VH and VL starting sequences: VH: QVQLQQPGAEVVKPGASVRLSCKASGYTFTSNIFNWVKQRPGQGLEWIGNIYLVNGGTNHNEKFKSKATLTADTSSSTAYMQLSSLTSDDSAVYYCARLAGYYPILEYWGQGTTLTVSS VL: DVQMTQSPASLSVSVGETVTITCRASENIGDDLAWYQQKQGKSPQLLVYAADRLLAGVPSRFSGSGSGTQYSLKINSLQSEDFGSYYCQHDDNGFTTFGSGTKLEIK
Target sequence, dihydrofolate reductase: MNLIVAVDKNWGIGKNNKLLASIPSDMKFFRETTTGKVIVMGRKTLESFPGGQPLKNRVNIVLTRDKKYTVKGAEVFHSAEDVLEALKQYATEDIYVIGGESVYRQFLPHCSLAHVTKIDHAYEADTYFPNLDEMPDWELTGISEEQTCFNLEFVFARYERKGQ

Folding the sequences together gives this model.
């Protein structure tokens, strides 16, 4: 499986149960990368989409503890095991884990490729993504030219799990 | 639910400055991009600029770069726009608006502040 | 700078008619186009994003279409609550542009 995450200098991803704000070019990168694919997310991530509705032109899979939660156009599951079972019908290269923090933590062991937007700023954060630069089984395999939006510098980085 | 609160009206004299406010509630303010939009009576929407509250980074429509100064106070979840050297052309409704997640679209709008520049 | 050209500027129509409003971009903008409705004395409200995606709760008589540089908002069987102004919008890496607007008026 793949994942997409935006991190700050300290690998922070969110504060107060909300992901850090996306920047427009990262929003575009996300949409283009996941079109025609399968996205796996928590309920709060889907609720941040326009109108709180699933994204068009991709399979939307939601993991939530809220047994009453339903949304038209998404498949809703209540355990990581049930999600993994449902994912067997899709090619692993078409599956993208997109957050939040609990979903990243549960599915990171199943991921072999990470698209990491590395933002050159230190946010106030209370939730973090594991620092892949410190993990021996992960390797930086690609990095974009420096990007700028709002005088904020960032790069699109690719990490791959070593063939072990 | 996200709500953007703006004062309903402001009356100021020509040549003065005014600071308009937009207070966000329902979510943390620190992770959002806030946009300011001008609408003169009977006219269309004009984008003024925006601010990324985390670092104070801004973009401006070139037309407004010398007219509008964008700031924010993350502790109060409030975005500010200061308009300087006011003239009758600055009389308008000023909206604040916030982006949706994952799309650069203005899903949440304030009620607008009606600014009257009156001699 | 991406420029958005919107037409017509105004349209006088009756309830039950079908209307089409167009927006042209100065360069290819893909699906990065949204449509807003503004009723008299109210804030704008999002109707369509990603060129053709209706926001939840928007009546199905509204539809967006287009790609590249040409986009349309269509209102089938116009209702009395649909009168007002309509704007297209594009964002280019944090720089937002609105179309000039279209007023829909009762004939």
């Amino acid at each position: 499986m793949n994942l997409i995450v935006a991190v700050d200098k300290n690998w922070g991803i969110g504060k107060n149960n909300k992901l850090l704000a996306s920047i427009p070019s990262d929003m575009k990168f996300f949409r283009e990368t996941t079109t025609g694919k399968v996205i796996v997310m928590g309920r709060k991530t889907l609720e941040s989409f326009p109108g709180g509705q699933p994204l068009k032109n991709r399979v939307n899979i939601v993991l939530t503890r809220d047994k009453k939660y339903t949304v038209k156009g998404a498949e809703v599951f209540h355990s990581a095991e049930d999600v993994l079972e449902a994912l067997k019908q899709y090619a692993t290269e078409d599956i993208y884990v997109i957050g939040g923090e609990s979903v990243y933590r549960q599915f990171l062991p199943h991921c072999s490729l990470a698209h990491v937007t590395k933002i050159d700023h230190a946010y106030e954060a209370d939730t973090y993504f594991p620092n892949l630069d410190e993990m021996p089984d992960w390797e930086l395999t690609g990095i974009s030219e420096e990007q700028t939006c709002f005088n904020l510098e960032f790069v699109f980085a690719r990490y791959e799990r070593k063939g072990q | 639910q996200v709500q953007l609160q703006q004062p309903g009206a402001e009356v100021v004299k020509p040549g003065a400055s005014v600071r308009l406010s937009c207070k966000a509630s329902g979510y943390t303010f620190t992770s959002n991009i806030f946009n300011w939009v001008k609408q003169r009576p009977g006219q269309g929407l004009e984008w003024i600029g925006n601010i990324y509250l985390v670092n104070g980074g801004t973009n401006h429509n070139e037309k407004f770069k010398s007219k509008a100064t964008l700031t924010a106070d993350t502790s109060s979840s409030t975005a500010y726009m200061q308009l300087s050297s006011l003239t009758s052309d600055d009389s308008a409704v000023y909206y604040c608006a916030r982006l949706a997640g994952y799309y650069p679209i203005l899903e949440y709008w304030g009620q607008g502040t009606t600014l009257t520049v009156s001699s | 700078d991406v420029q958005m050209t919107q037409s017509p500027a105004s349209l006088s129509v009756s309830v039950g008619e079908t209307v089409t409003i167009t927006c042209r971009a100065s360069e290819n903008i893909g699906d990065d186009l949204a449509w807003y409705q503004q009723k008299q004395g109210k804030s704008p409200q999002l109707l369509v994003y990603a060129a053709d995606r209706l926001l939840a709760g928007v009546p199905s008589r509204f539809s967006g279409s287009g790609s590249g540089t040409q986009y349309s908002l269509k209102i089938n069987s116009l209702q009395s609550e649909d009168f007002g102004s309509y704007y297209c919008q594009h964002d280019d890496n944090g720089f937002t542009t609105f179309g000039s607007g279209t007023k829909l008026e009762i004939k």

Dihydrofolate reductase makes tetrahydrofolate, which cells need to build nucleotides. The binder is an antibody Fv, numbered sequentially along each chain. Both the structures and the direction of every binding change are computational predictions, and no measurement has confirmed them.

The site is a mixed surface. The target offers a loop from N17 to I23, a helix from P24 to R31, a proline-rich stretch from F49 to K56, and a strand region around F150. Greasy patches (P24, F49, P50, L55, F150) sit among positive charges (K28, R31, K56). In the starting model, VH I33, N50, Y52 and N59 cover target F150, while VH Y102 and Y103 lie over the helix and the proline-rich stretch. VL D32 forms a salt bridge with target R31, and VL D52 forms one with target K56. The starting design is the first working design.

## Mutant 1: VH S31N/I51S

Two replacements go in together. S31, in CDR-H1, has no lasting contact with the target; I51, in CDR-H2, only grazes target F150. The mutant is predicted to be neutral, and the working design stays as it is. N31 now brushes target S22, S51 reaches nothing, and the backbone pairing of VH G101 with target S48 disappears. Probably little changes because neither original side chain contributes much contact.

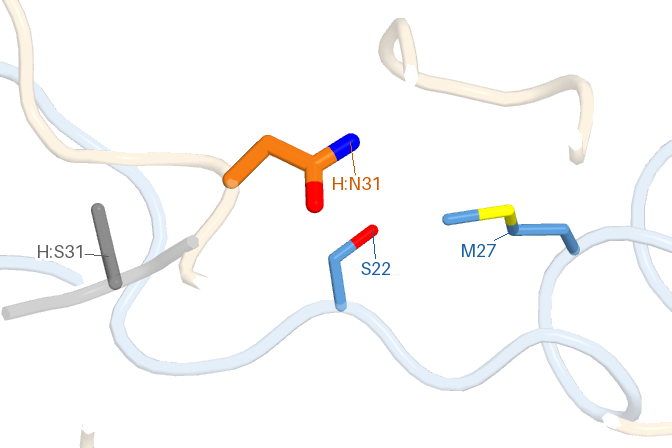
VH S31N near target S22 and M27, with the old side chain gray, the new one orange and the target's residues blue; the old binder is laid onto the new pose. Dashes in these pictures mark polar contacts in a single prediction; some don't hold up in repeat predictions, and the text doesn't count them.

## Mutant 2: VH G57S

G57 sits in CDR-H2, where it makes slight contact with target F150. Serine adds a small polar side chain. In the prediction this replacement is harmless but no better, so it is not kept. S57 touches F150 more fully, and its side chain H-bonds to that residue's backbone. The contacts do not explain why an added H-bond brings no predicted gain.

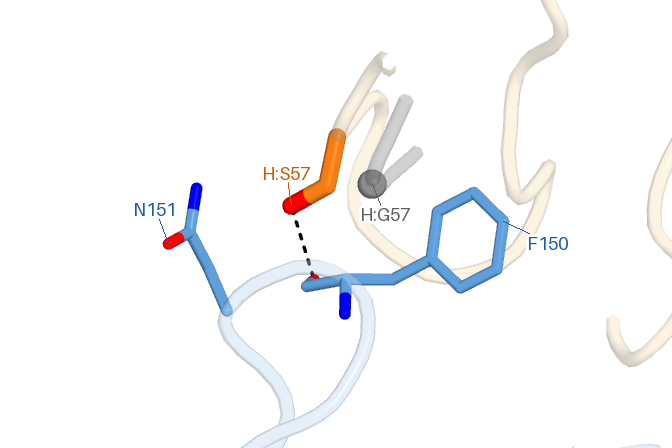
VH G57S beside target F150 and N151.

## Mutant 3: VH T58I

Next door in CDR-H2, T58 also touches target F150 only lightly. Isoleucine trades its hydroxyl for a greasier side chain. The modelled interface neither improves nor deteriorates, and T58 stays. I58 grazes F150 and N151, still without firm contact, which may be why the extra greasy surface counts for little.

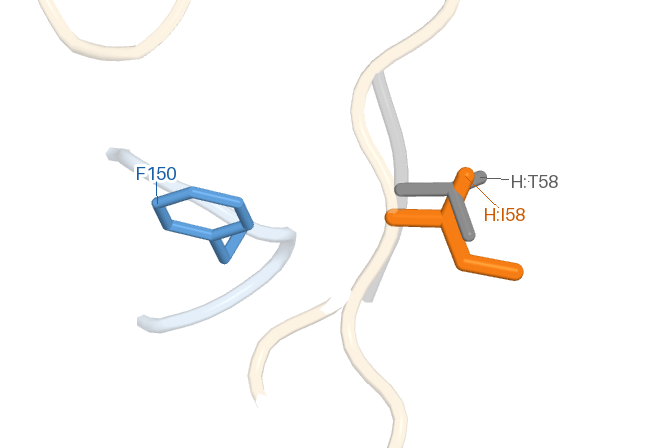
VH T58I beside target F150.

## Mutant 4: VH S31K/I33M

Both replacements fall in CDR-H1. S31 has no lasting target contact, while I33 rests against target P24 and F150. Lysine brings length and positive charge; methionine is greasy but more flexible than isoleucine. The pair is predicted to destabilize the complex strongly, and neither is carried forward. M33 keeps both of I33's contacts and K31 lies against target L19, but the side-chain H-bond from VH N55 to the backbone of F150 is lost. A charge placed against a greasy leucine may be part of the cost, though the two replacements were not separated and the contacts hardly account for so large a drop.

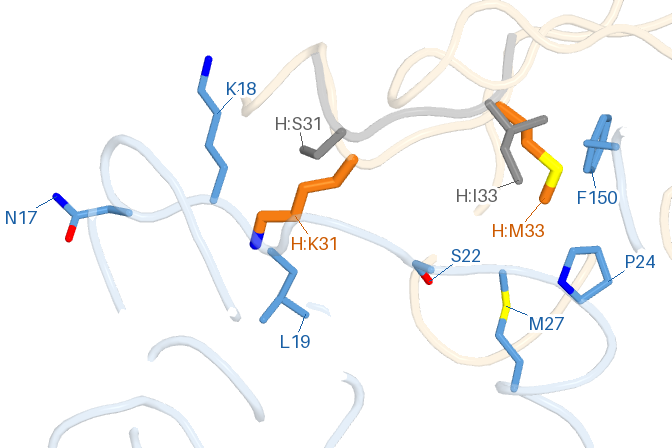
VH S31K/I33M around target N17, K18, L19, S22, P24, M27 and F150.

## Mutant 5: VH R98E

R98 lies at the start of CDR-H3 and has no lasting target contact. Glutamate reverses its charge. The mutant ranks level with the working design, which keeps R98. E98 does not reach the target either, which fits the flat result. Elsewhere VH Y27 gains contact and an H-bond with target N17, while VH N55 loses its H-bond to F150.

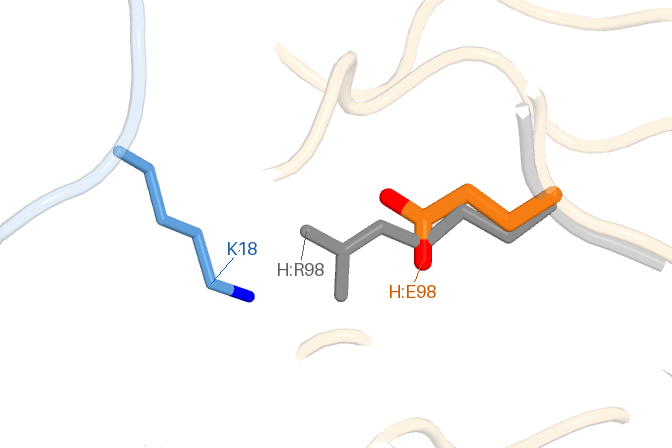
VH R98E with target K18.

## Mutant 6: VL R53Q

In CDR-L2, R53 H-bonds through its side chain to the backbone of target P54 and lies against target K56. Glutamine is shorter and uncharged. This mutant comes out ahead in the prediction, so Q53 enters the working design. The H-bond to P54 is gone, but contact with K56 remains. A likely reason is that removing arginine's positive charge relieves repulsion with the lysine.

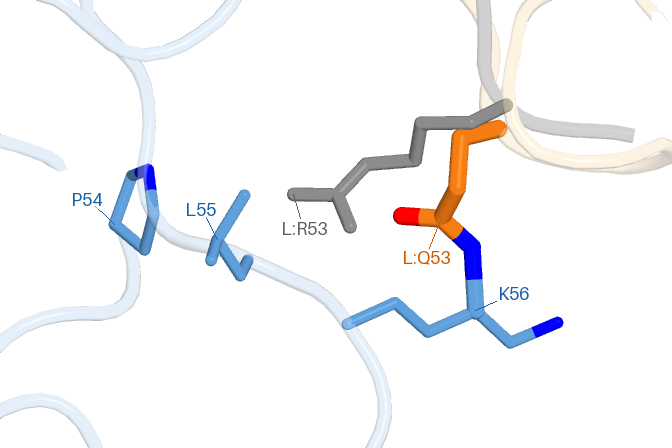
VL R53Q beside target P54, L55 and K56.

## Mutant 7: VH A100M

A100, in CDR-H3, rests against target P50. Methionine offers a much longer greasy side chain. The prediction shows no meaningful difference, and A100 stays. M100 only skims P50 and S48, so the added length does not turn into firmer contact, a plausible reason for the flat result.

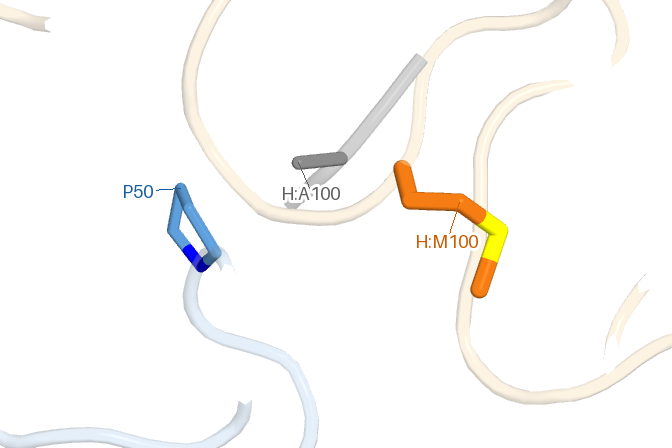
VH A100M beside target P50.

## Mutant 8: VL Q53Y

The new VL Q53 touches target K56 and little else. Tyrosine puts a broad aromatic ring with a hydroxyl at the same CDR-L2 position. The replacement is predicted to stabilize the complex, and Y53 takes the place of Q53 in the working design. Y53 now meets target Q53, P54, L55 and K56, and its side chain H-bonds to the backbone of P54. The wider aromatic surface probably helps, even though the backbone H-bond from VH Y102 to target R31 is lost.

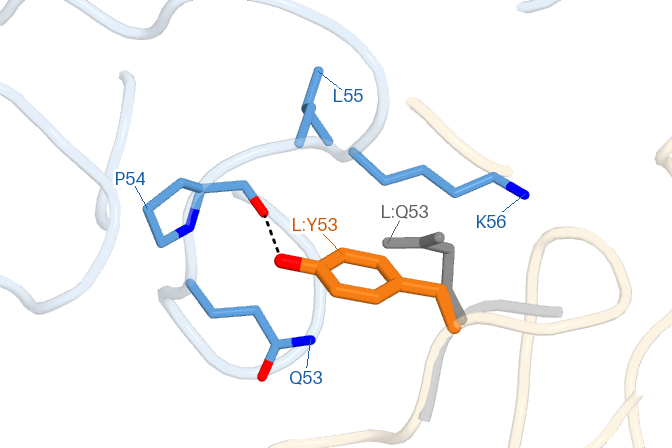
VL Q53Y among target Q53, P54, L55 and K56.

## Mutant 9: VL Y49I

Y49 is a framework residue beside CDR-L2, set against target P50. Isoleucine is greasy but not aromatic. The two designs are predicted to be equivalent, so Y49 remains. I49 still covers P50, and the backbone H-bond from VH Y102 to target R31 returns. Either greasy surface seems enough for the proline.

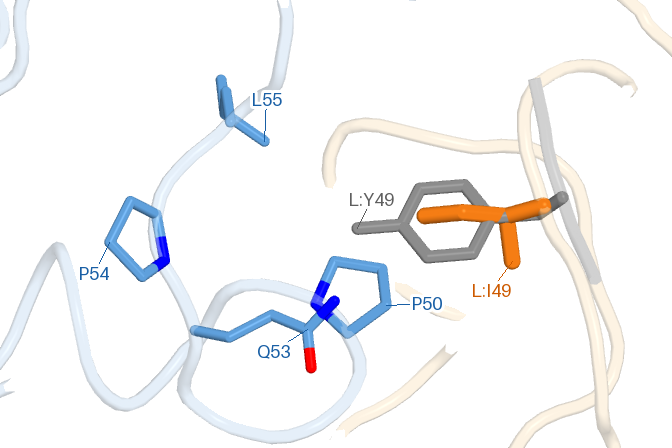
VL Y49I near target P50, Q53, P54 and L55.

## Mutant 10: VH G101Y/VL L55Y

One replacement is made in each chain. VH G101, in CDR-H3, lightly touches target S22, M27, S48 and P50; VL L55, in CDR-L2, covers target P50 and G51. Tyrosine replaces both. The mutant ranks higher than the working design, and both tyrosines are carried forward. Y101 settles against S22, while Y55 keeps its predecessor's contacts. The backbone H-bond from VH Y102 to target R31 is present again, and VL Y49 gains an H-bond to target Q53. Added aromatic surface may contribute, but the gain cannot be assigned to either tyrosine alone.

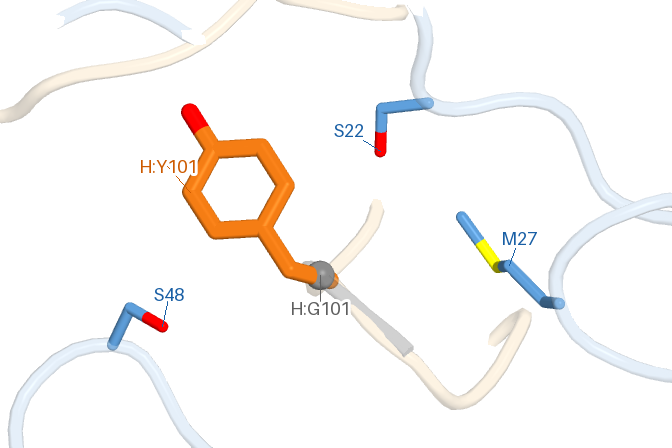
VH G101Y near target S22, M27 and S48.

## Mutant 11: VH S31L/N50L

In the current model S31 grazes target L19, L20 and S22, and N50 in CDR-H2 rests on target F150. Leucine makes both positions greasy. No predicted advantage or penalty follows, and both original residues stay. L31 lies against L20 and L50 still covers F150. VH Y52 gains contact and an H-bond with target Y123 but loses contact with I23. These mixed shifts may offset one another.

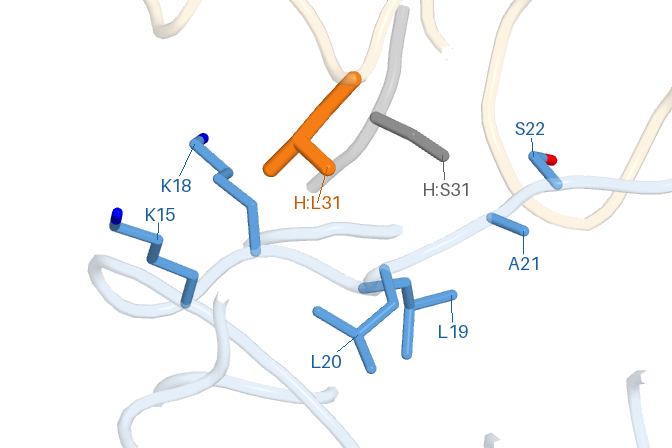
VH S31L among target K15, K18, L19, L20, A21 and S22.

## Mutant 12: VH T30S

T30, in CDR-H1, has no lasting target contact. Serine is the same kind of side chain, one methyl smaller. The replacement is predicted to be harmless and is not adopted. S30 also stays clear of the target, consistent with the even result. Some modelled contacts of VH P104 and VL N93 disappear elsewhere, without a visible predicted cost.

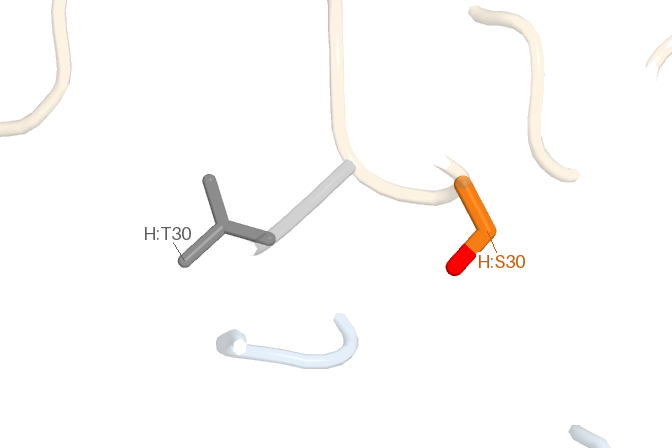
VH T30S, with the old binder laid onto the new pose and no target residue close enough to be drawn.

## Mutant 13: VH G57Y

G57 returns, this time to be replaced by a large aromatic residue. Glycine here only skims target F150 and N151. The mutant is predicted to tie with the working design, which keeps G57. Y57 makes full contact with both target residues, but VH Y52 loses its H-bond to the backbone of L20 and VL N93 loses its H-bond to S25. The local gain may be offset by those losses.

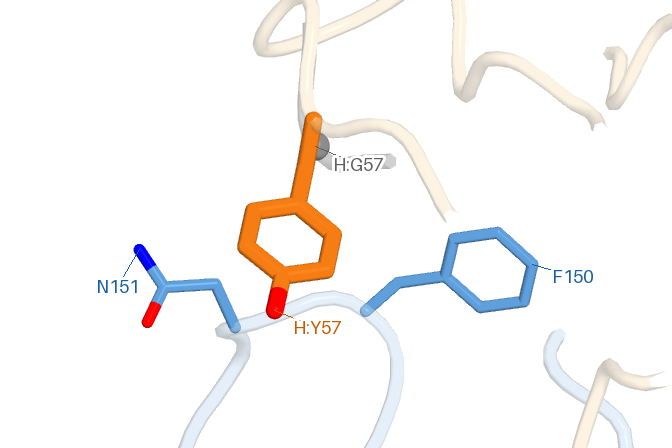
VH G57Y beside target F150 and N151.

## Mutant 14: VH E107D

E107, near the end of CDR-H3, touches target P50, and its side chain H-bonds to the backbone of target G51. Aspartate keeps the charge on a shorter side chain. The modelled interface holds its rank, and E107 is retained. D107 makes neither contact, probably because it is too short. Why their loss carries no predicted penalty is not clear from the contacts.

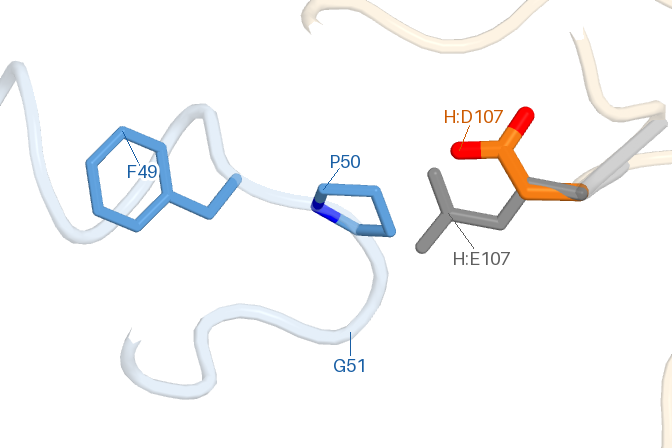
VH E107D near target F49, P50 and G51.

## Mutant 15: VL Y49W

Y49 now covers target P50 and H-bonds to target Q53. Tryptophan offers a larger aromatic surface. The prediction puts the mutant level with the working design, and Y49 stays. W49 reaches P50, Q53 and L55 but loses the H-bond to Q53. Wider contact may roughly pay for the lost polar one.

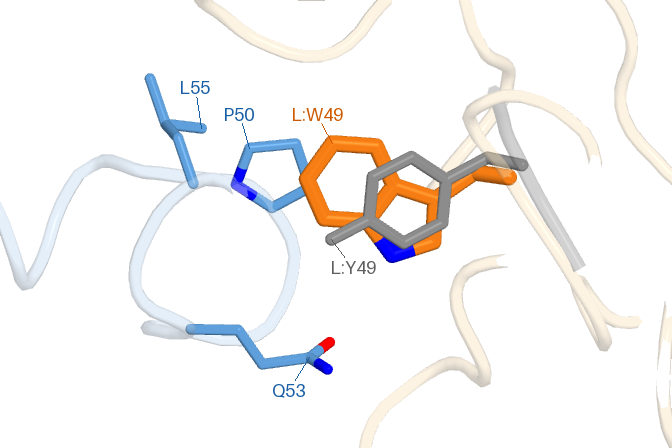
VL Y49W beside target P50, Q53 and L55.

## Mutant 16: VL Y53W/D91F

Two VL replacements are combined. Y53 spans target Q53, P54, L55 and K56 and H-bonds to the backbone of P54; D91, in CDR-L3, just skims target P24. The mutant comes out behind in the prediction, so neither replacement is kept. W53 retains only L55 and K56 and loses the H-bond, while F91 gains firm contact with P24. The losses around W53 are a plausible cause, but D91F was not tested alone.

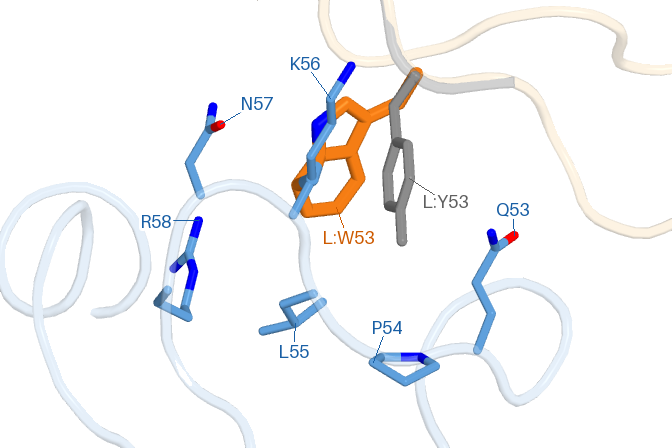
VL Y53W among target Q53, P54, L55, K56, N57 and R58.

## Mutant 17: VH F29V

F29, in CDR-H1, touches target K18 and S48. Valine is smaller and not aromatic. Predicted binding is essentially unchanged, and F29 stays. V29 keeps K18 but loses S48. The salt bridge from VL D32 to target K28 also goes, while VH Y52 gains an H-bond to Y123. Gains and losses may balance.

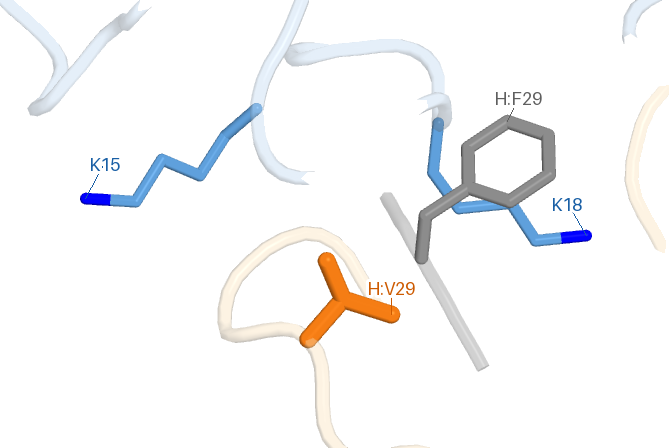
VH F29V near target K15 and K18, with the old binder laid onto the new pose.

## The best design

The overall best is the working design from mutant 10, carrying VH G101Y, VL R53Y (reached through glutamine) and VL L55Y. It is predicted to bind far better than the start.

Final VH and VL sequences: VH: QVQLQQPGAEVVKPGASVRLSCKASGYTFTSNIFNWVKQRPGQGLEWIGNIYLVNGGTNHNEKFKSKATLTADTSSSTAYMQLSSLTSDDSAVYYCARLAYYYPILEYWGQGTTLTVSS VL: DVQMTQSPASLSVSVGETVTITCRASENIGDDLAWYQQKQGKSPQLLVYAADYLYAGVPSRFSGSGSGTQYSLKINSLQSEDFGSYYCQHDDNGFTTFGSGTKLEIK

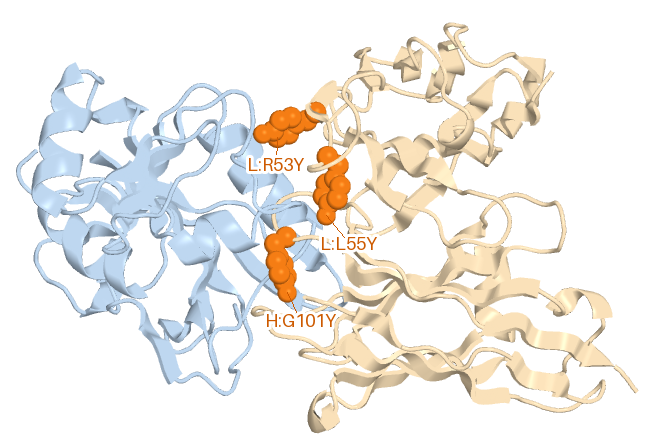
The whole final complex, with the target pale blue, the binder pale orange and the side chains that differ from the start shown as orange spheres.

## What this target wants from a binder

The clearest lesson is at VL 53, beside target K56 and the proline-rich stretch. The predictions favor an uncharged side chain over arginine, and tyrosine over glutamine, since it combines aromatic surface with an H-bond. Tryptophan is doubtful there, as it was tested only alongside D91F. Tyrosines at VH 101 and VL 55 are favored as a pair; their separate shares are unknown.

Around target F150, VH I33, N50, Y52, N55 and N59 supply most of the modelled contact. Leucine at VH 50 looks tolerable, though it was tried only with S31L. Filling in VH 57 or making VH 58 greasier brings contact but no predicted gain. Over target P50, VL 49 accepts tyrosine, isoleucine or tryptophan, so a broad greasy surface appears to be enough.

VL D32 and D52 suit the target's positive charges on paper, but neither was varied. Positive charge deserves caution: arginine at VL 53 was improved upon, and lysine at VH 31 appeared in the pair with the largest predicted loss, although I33M may share the blame. Finally, added contacts alone are a poor guide, because several mutants gained them without any predicted benefit.